# A nanobody against a nuclease

The target is a nuclease, with the sequence: MTEAKYQSELIKKLRLLFPDCVILKNDPGYLQGVPDLVIFNGDRYAFLEVKASETSPTRPNQVYYVELFNKMSFADFIHPSNEEEVLSALRRALCGI

The starting nanobody, numbered sequentially along its chain, is: QVQLVESGGGSVQAGGSLRLSCAASGQTSSTKAMGWFRQAPGKEREGVAALHIKYGSTYYADSVKGRFTVSLDNAKNTVYLQMNSLKPEDTALYYCAARLTFGGKLLNPNDYDYWGQGTQVTVSA

Predicted structure:
Amino acid sequence: MTEAKYQSELIKKLRLLFPDCVILKNDPGYLQGVPDLVIFNGDRYAFLEVKASETSPTRPNQVYYVELFNKMSFADFIHPSNEEEVLSALRRALCGI
Amino acid sequence: QVQLVESGGGSVQAGGSLRLSCAASGQTSSTKAMGWFRQAPGKEREGVAALHIKYGSTYYADSVKGRFTVSLDNAKNTVYLQMNSLKPEDTALYYCAARLTFGGKLLNPNDYDYWGQGTQVTVSA
């Protein structure tokens, strides 16, 4: 499955998990390495960098922004093999559960 | 399916040093971060130091910055906590922990999936 197709399917899952959420896709043209997705759920927010697989490379700018946003709220790399774990942690961050 | 065993605790006078070790075994390939936590009697468990296994990033509680160093020996699947300039307020039961995800604050104990049994550190004045 391509990264773009995985991202599209992931967005559908996010809307089911967080029915009132707003999801934005970030344009990399200004801040290179910013995570692909921003999810707003009420007054909470999180970032996801989407990868096609566990072995997909991570760039230093991507790591920088994931670490920066984890100081503020929640950010992670997500791929099919860690999706369950990441979504479980994301639910705690976006819902306080 | 990750087992964590701490060692290296003990008693020391203020200003002394200790080195804690945490040996990880089992299905360690899924682990994204490891950290050290501590709990003193009557207090909540708090994060002390943590690192991301793949990227090497480290994070420290303000109370231990400059005194404690977390490090990883990949060959031995062992995380260390070097504790220098110890103070009586560092007295606590120290736990090693491992997590399957990177997201959120690395010192938040609620995001850790596997825990060791703890090793006691006592710092006398």

All structures and binding effects described here are computed predictions, and none has been measured.

## CDR2 and CDR3 along the target helix from V63 to K71

Versus the starting design, which is the initial reference, K105→W is predicted to bind far worse. The CDR3 lysine only grazes the target's N70, K71 and S73, yet with tryptophan in its place the nanobody has no reliable modelled position on the target. Such faint contacts do not explain so large a loss, and the mutation is dropped.

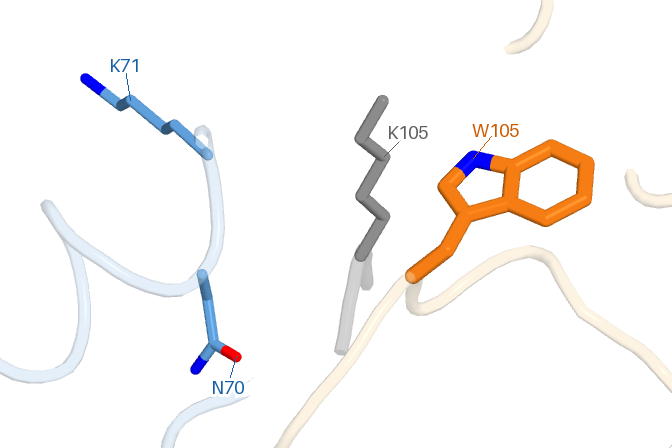
K105→W beside target N70 and K71, with the old side chain gray, the new one orange and the target's residues blue. These views use one predicted model apiece and draw its polar contacts as dashes; some don't hold up in repeat predictions, and the text doesn't count them.

With Y55→F and D111→N introduced, the predicted affinity rises. In CDR2, F55 still rests against target V63 but lacks the hydroxyl that hydrogen-bonds to target T58. In CDR3, the neutral N111 gives up a salt bridge to target R92 and finds no lasting partner. These polar contacts may barely repay the cost of shedding water, though neither mutation can be credited alone. The variant becomes the reference.

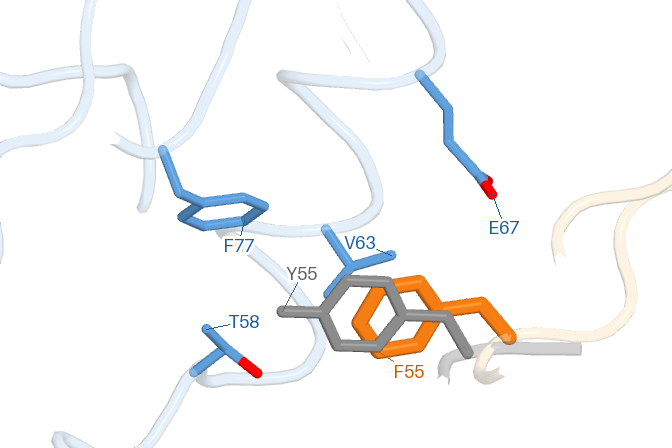
Y55→F with target T58, V63, E67 and F77.

On this new background, K105→W is predicted to favor complex formation. Where lysine brushes the target from N70 to S73, tryptophan lies against target K71, and its backbone hydrogen-bonds to that of target N70. An indole is a plausible partner for the long aliphatic stem of a lysine. The same mutation fares badly in the starting design, so its value evidently depends on the surrounding sequence. W105 is carried forward.

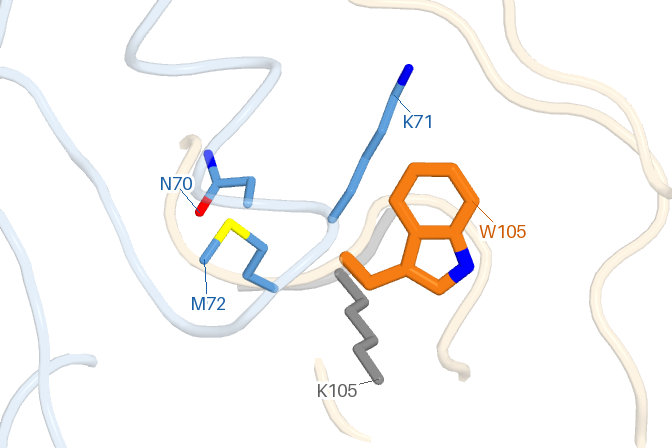
K105→W with target N70, K71 and M72.

Y59→L gives a worse predicted binder. The CDR2 tyrosine makes only glancing contact with target E67 and K71, and leucine keeps no persistent contact at all. The binder's W105 also loses its packing against K71, which suggests that Y59 helps organize this patch despite its own light touch. Tyrosine stays.

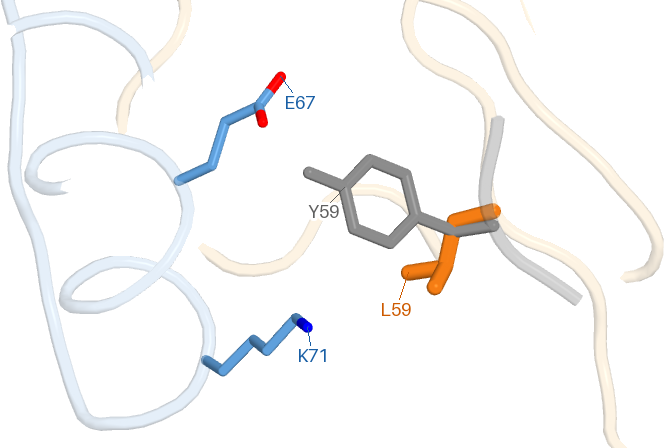
Y59→L with target E67 and K71.

Computed binding strength for the H52→R variant is far lower than for the reference. H52 in CDR2 both presses against target E67 and hydrogen-bonds to it, whereas the arginine variant yields no convincing complex. A positive charge looks like a natural match for glutamate, but the longer side chain may not fit where the compact imidazole does. H52 is retained.

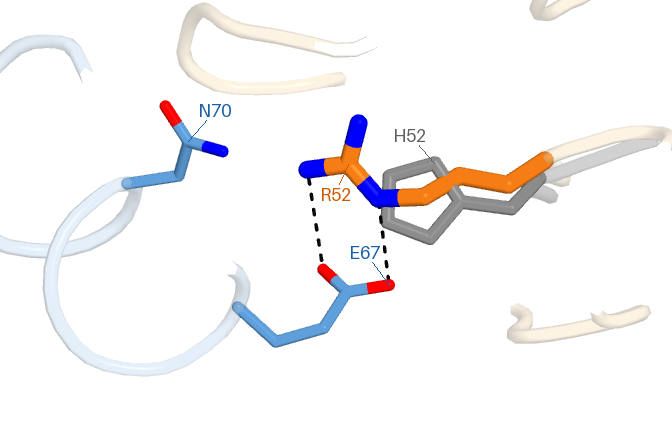
H52→R with target E67 and N70.

## The CDR3 backbone beside target N70 and D76

Versus the reference, the combination of F102→K and G104→T is predicted to bind far worse. F102 lays its ring against target F77 while its backbone hydrogen-bonds to target N70 and D76, and the G104 backbone also bonds to N70. The variant cannot be placed on the target with confidence. A charge at an aromatic contact and a branched side chain at a close backbone approach could each be responsible. Neither is kept.

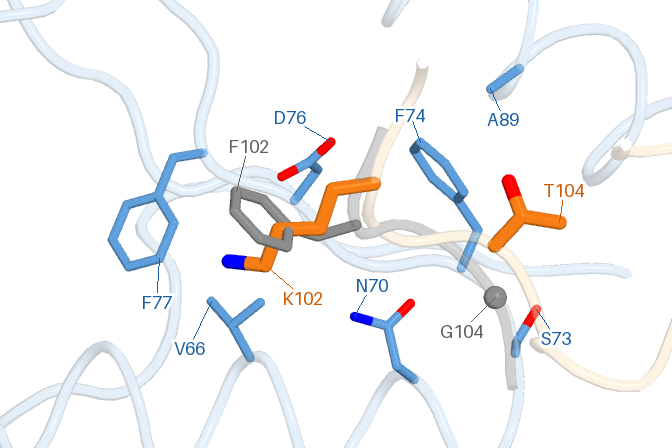
F102→K and G104→T with target V66, N70, S73, F74, D76, F77 and A89.

With G104→Y and W105→Q introduced, the modelled affinity falls steeply. In the reference, both positions hydrogen-bond to target N70 through their backbones, and W105 covers target K71. No dependable binding mode remains in the variant. Tyrosine may crowd the glycine site, and glutamine offers less nonpolar surface than tryptophan, but the effects cannot be separated. The reference stands.

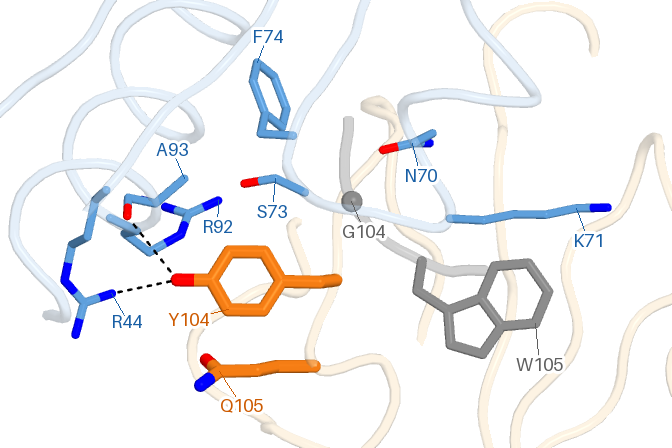
G104→Y and W105→Q with target residues including N70, K71, S73 and F74.

## CDR3 around target F74 and the C-terminal helix

N111→Y is expected to favor complex formation. The asparagine has no regular partner, while tyrosine settles against target F74 and A93, a nonpolar patch that seems well suited to a large ring. The neighboring binder residue N110 also engages, hydrogen-bonding through its backbone to target R92 and through its side chain to the backbone of target I97. Y111 joins F55 and W105 in the reference.

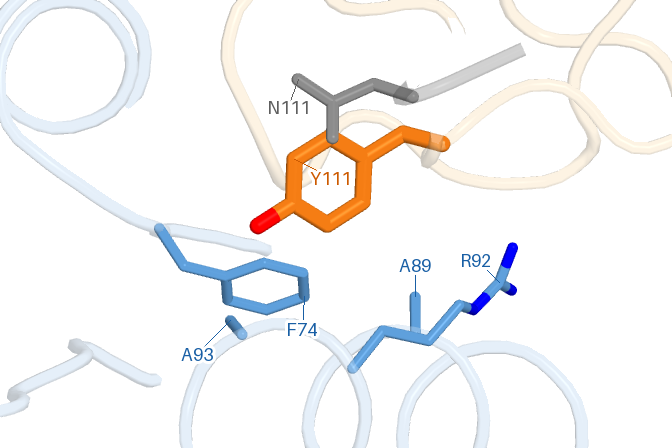
N111→Y with target F74, A89, R92 and A93.

Y111→H makes a much worse predicted binder. Histidine holds neither target F74 nor A93, and the binder's N110 loses its hydrogen bonds to target R92 and I97. Aromatic character alone is apparently insufficient, perhaps because imidazole is too small and polar for this patch. Y111 remains.

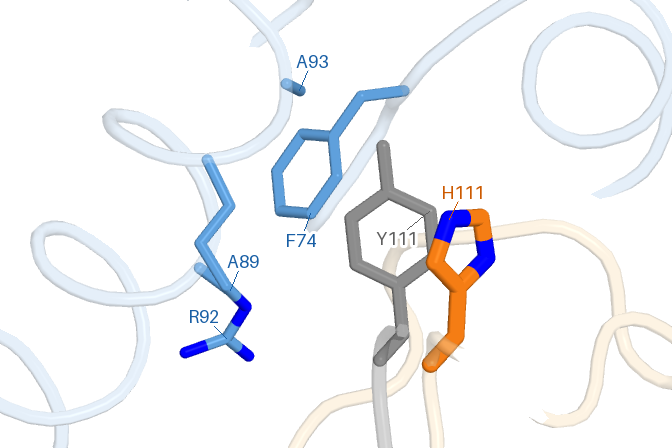
Y111→H with target F74, A89, R92 and A93.

Predicted binding strength for the variant with T101→G and G104→I is far lower than for the reference. T101 normally sits against target E85 and V86, and the G104 backbone bonds to target N70, but the variant has no well-defined bound position and is discarded. Every replacement of G104 so far accompanies a large loss, consistent with a lack of room, although each comes with another mutation. Here, removing the threonine side chain could also cost packing and loosen the loop.

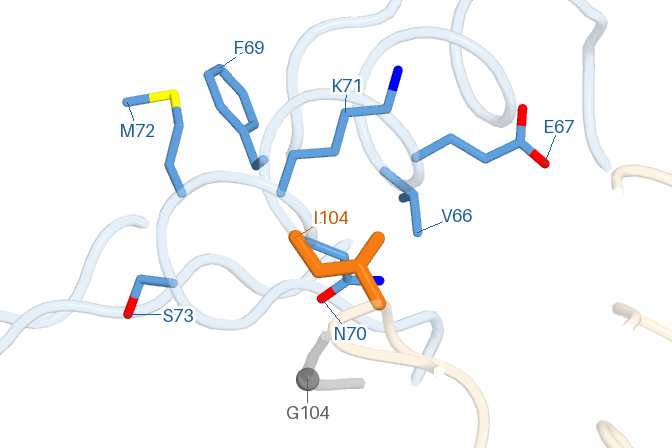
G104→I, laid onto the reference's pose, with target V66, E67 and F69 through S73.

Versus the reference, G103→I is predicted to bind far worse. The glycine backbone hydrogen-bonds to target D76, and with isoleucine no trustworthy complex emerges. This time a single mutation accounts for the loss. Glycine can approach a surface closely and adopt backbone angles that are difficult for a β-branched residue, and either property may be needed here. G103 is kept.

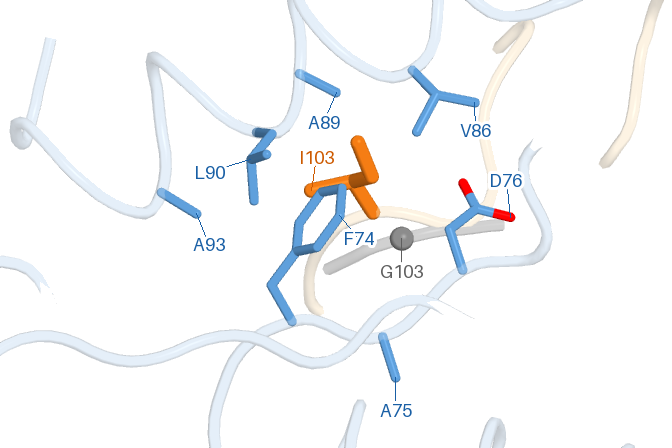
G103→I, laid onto the reference's pose, with target F74, A75, D76, V86, A89, L90 and A93.

With N110→G introduced, the computed affinity holds about steady. Glycine preserves the backbone hydrogen bond to target R92 and forfeits the side-chain bond to the backbone of target I97. That bond seems to add little, possibly because I97 ends the chain and may be mobile. With no clear gain, the reference keeps N110.

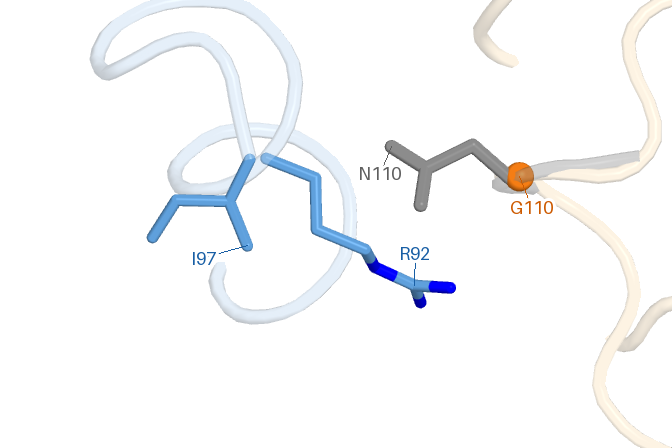
N110→G with target R92 and I97.

Y111→D is predicted to strongly disfavor complex formation. The original aspartate regains its salt bridge to target R92 at the expense of the packing against target F74 and A93. Elsewhere, the binder's Y59 and W105 come away from target K71, and its N110 releases target I97, while its S30 gains a hydrogen bond to target E54. The new polar contacts apparently cannot make up for the lost packing, and tyrosine stays.

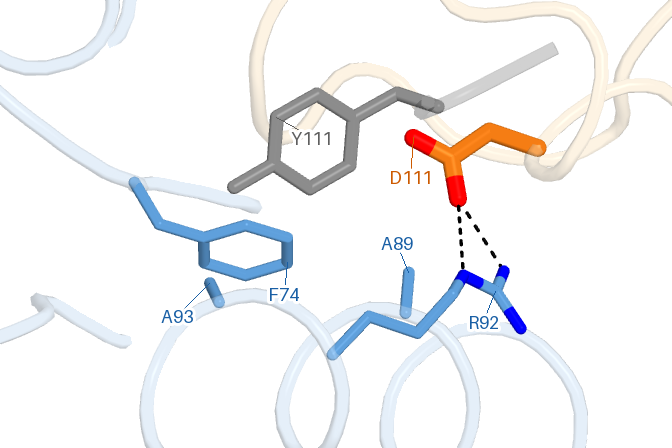
Y111→D with target F74, A89, R92 and A93.

## The loops around target E67, F77 and E85

L100→N with F102→Y gives a better predicted binder. N100 stays against target E85, as leucine does, and adds a hydrogen bond to it. Y102 repeats the contacts of phenylalanine, with its ring on target F77 and its backbone bonded to target N70 and D76. An amide is plausibly a better neighbor for a carboxylate than a hydrocarbon is, but the gain belongs to the pair. Both mutations enter the reference.

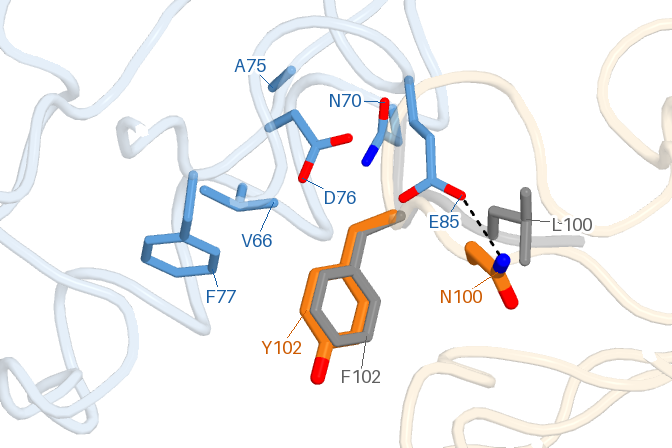
L100→N and F102→Y with target V66, N70, A75, D76, F77 and E85.

Modelled binding strength for the variant with Y102→H and Y111→Q is far lower than for the reference. H102 keeps the backbone bonds, but its side chain leaves target F77 to touch and hydrogen-bond with target D76. Q111 exchanges the packing on target F74 and A93 for a hydrogen bond to the backbone of target A89. Both sites trade nonpolar contact for polar contact, a likely source of the loss, and new packing of binder F55 against target E67 does not compensate. Both tyrosines are retained.

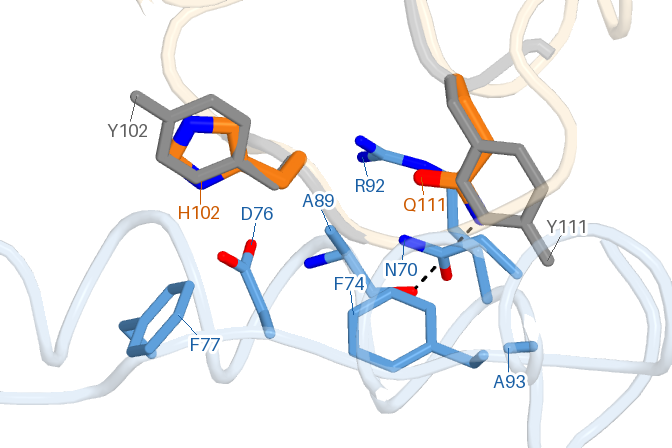
Y102→H and Y111→Q with target N70, F74, D76, F77, A89, R92 and A93.

Versus the reference, S57→T with T101→S is predicted to bind far worse. T57 maintains the hydrogen bond to target E67 and adds packing there. S101 only skims target D76, V86 and A89, where threonine fits against target E85 and V86. Its neighbors suffer too, as N100 loses its hydrogen bond to E85 and Y102 leaves target F77. The contacts suggest that the methyl group of T101 helps seat the loop, though T57 may share the blame. Neither mutation is adopted.

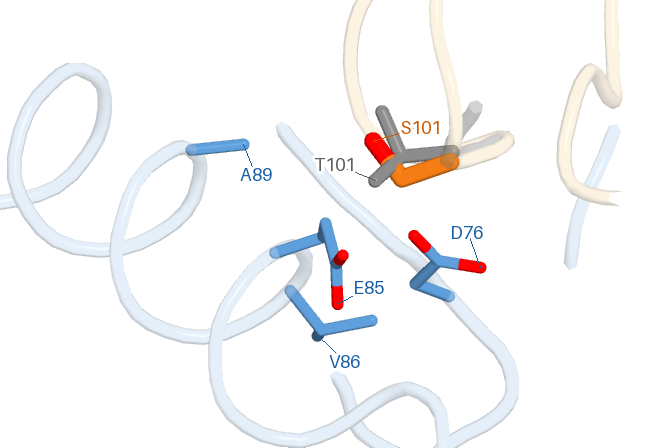
T101→S with target D76, E85, V86 and A89.

With F55→Y and Y102→F introduced, the predicted affinity falls. Both restore starting residues. Y55 recovers the hydrogen bond to target T58 and still meets target V63, and F102 keeps the backbone bonds to target N70 and D76. Neither ring now rests on target F77, which may explain the decline. Phenylalanine at 102 does reach F77 in earlier designs, so that contact does not strictly require tyrosine. The reference is unchanged.

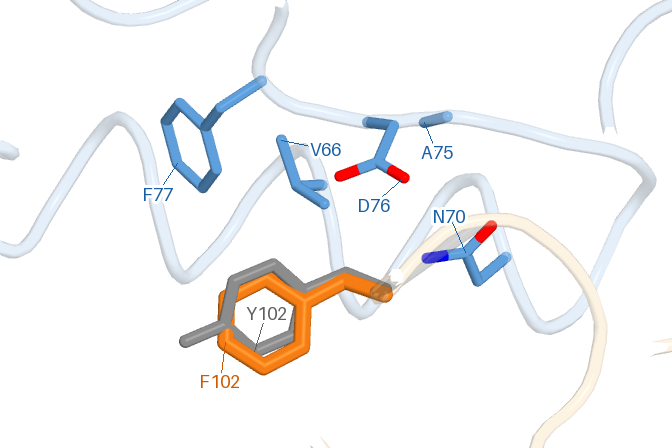
Y102→F with target V66, N70, A75, D76 and F77.

S57→Y is expected to disfavor complex formation. Serine hydrogen-bonds to target E67, whereas tyrosine merely leans on it. The binder's Y59 picks up a hydrogen bond to E67, but this does not rescue the variant. A small hydroxyl side chain probably suits the carboxylate better than a bulky ring at this distance, and S57 stays.

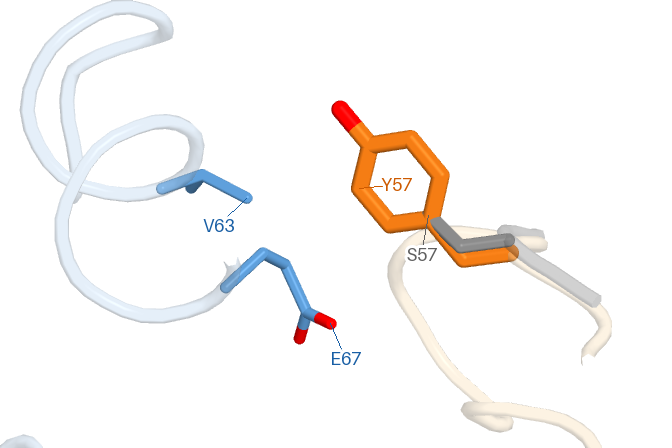
S57→Y with target V63 and E67.

G103→N with W105→Y makes a much worse predicted binder. In the reference, the G103 backbone bonds to target D76 and W105 lies along target K71, while the variant finds no credible docking arrangement. The resemblance to G103→I points toward the loss of glycine, although the smaller ring at 105 may contribute. Both mutations are set aside.

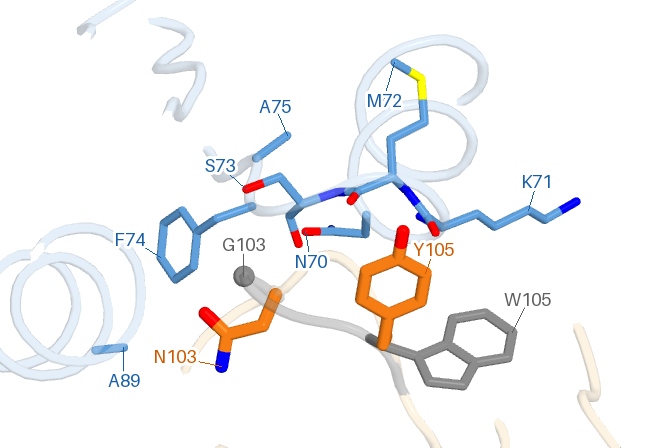
G103→N and W105→Y, laid onto the reference's pose, with target N70 through A75 and A89.

## The interface as a whole

The best design carries Y55→F, L100→N, F102→Y, K105→W and D111→Y, the last by way of asparagine. It is predicted to bind far better than the starting nanobody, and its interface is modelled with confidence.

Its sequence is: QVQLVESGGGSVQAGGSLRLSCAASGQTSSTKAMGWFRQAPGKEREGVAALHIKFGSTYYADSVKGRFTVSLDNAKNTVYLQMNSLKPEDTALYYCAARNTYGGWLLNPNYYDYWGQGTQVTVSA

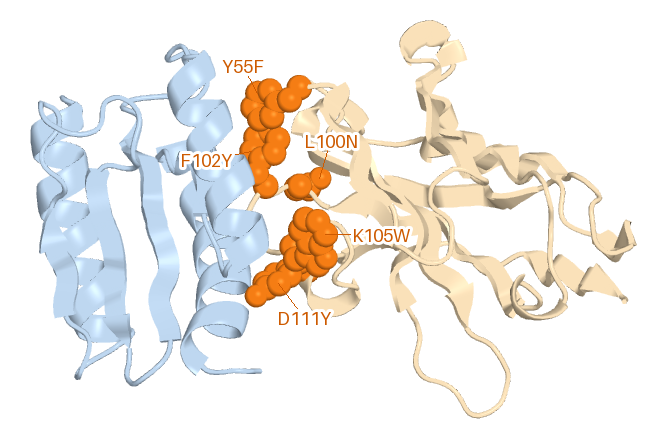
The whole final complex, with the target pale blue, the binder pale orange and the side chains that differ from the start as orange spheres.

The predictions favor a CDR3 whose backbone at positions 102 to 104 hydrogen-bonds to target N70 and D76, with glycine at 103 and probably at 104. Around this segment they favor large aromatic side chains: F55 against target V63 and F77, Y102 against F77, Y59 and W105 against target K71, and Y111 against target F74 and A93. The benefit of W105 depends on context, appearing only after positions 55 and 111 have changed.

Compact polar residues appear to suit the target's glutamates. The binder's H52 and S57 hydrogen-bond to target E67 and its N100 to target E85, while T101 fits against target E85 and V86. Target R92 is held by a salt bridge from binder D113 and by the backbone of position 110, whose side chain seems dispensable.

The predictions argue against side chains on the central glycines, arginine at 52, a bulky ring at 57, leucine at 59, and smaller polar or charged residues at 111. Less certainly, since the evidence comes from paired mutations, they also discourage trimming T101 or placing lysine or histidine at 102. On the nonpolar patches of this target, they favor keeping aromatic packing over exchanging it for a hydrogen bond or salt bridge.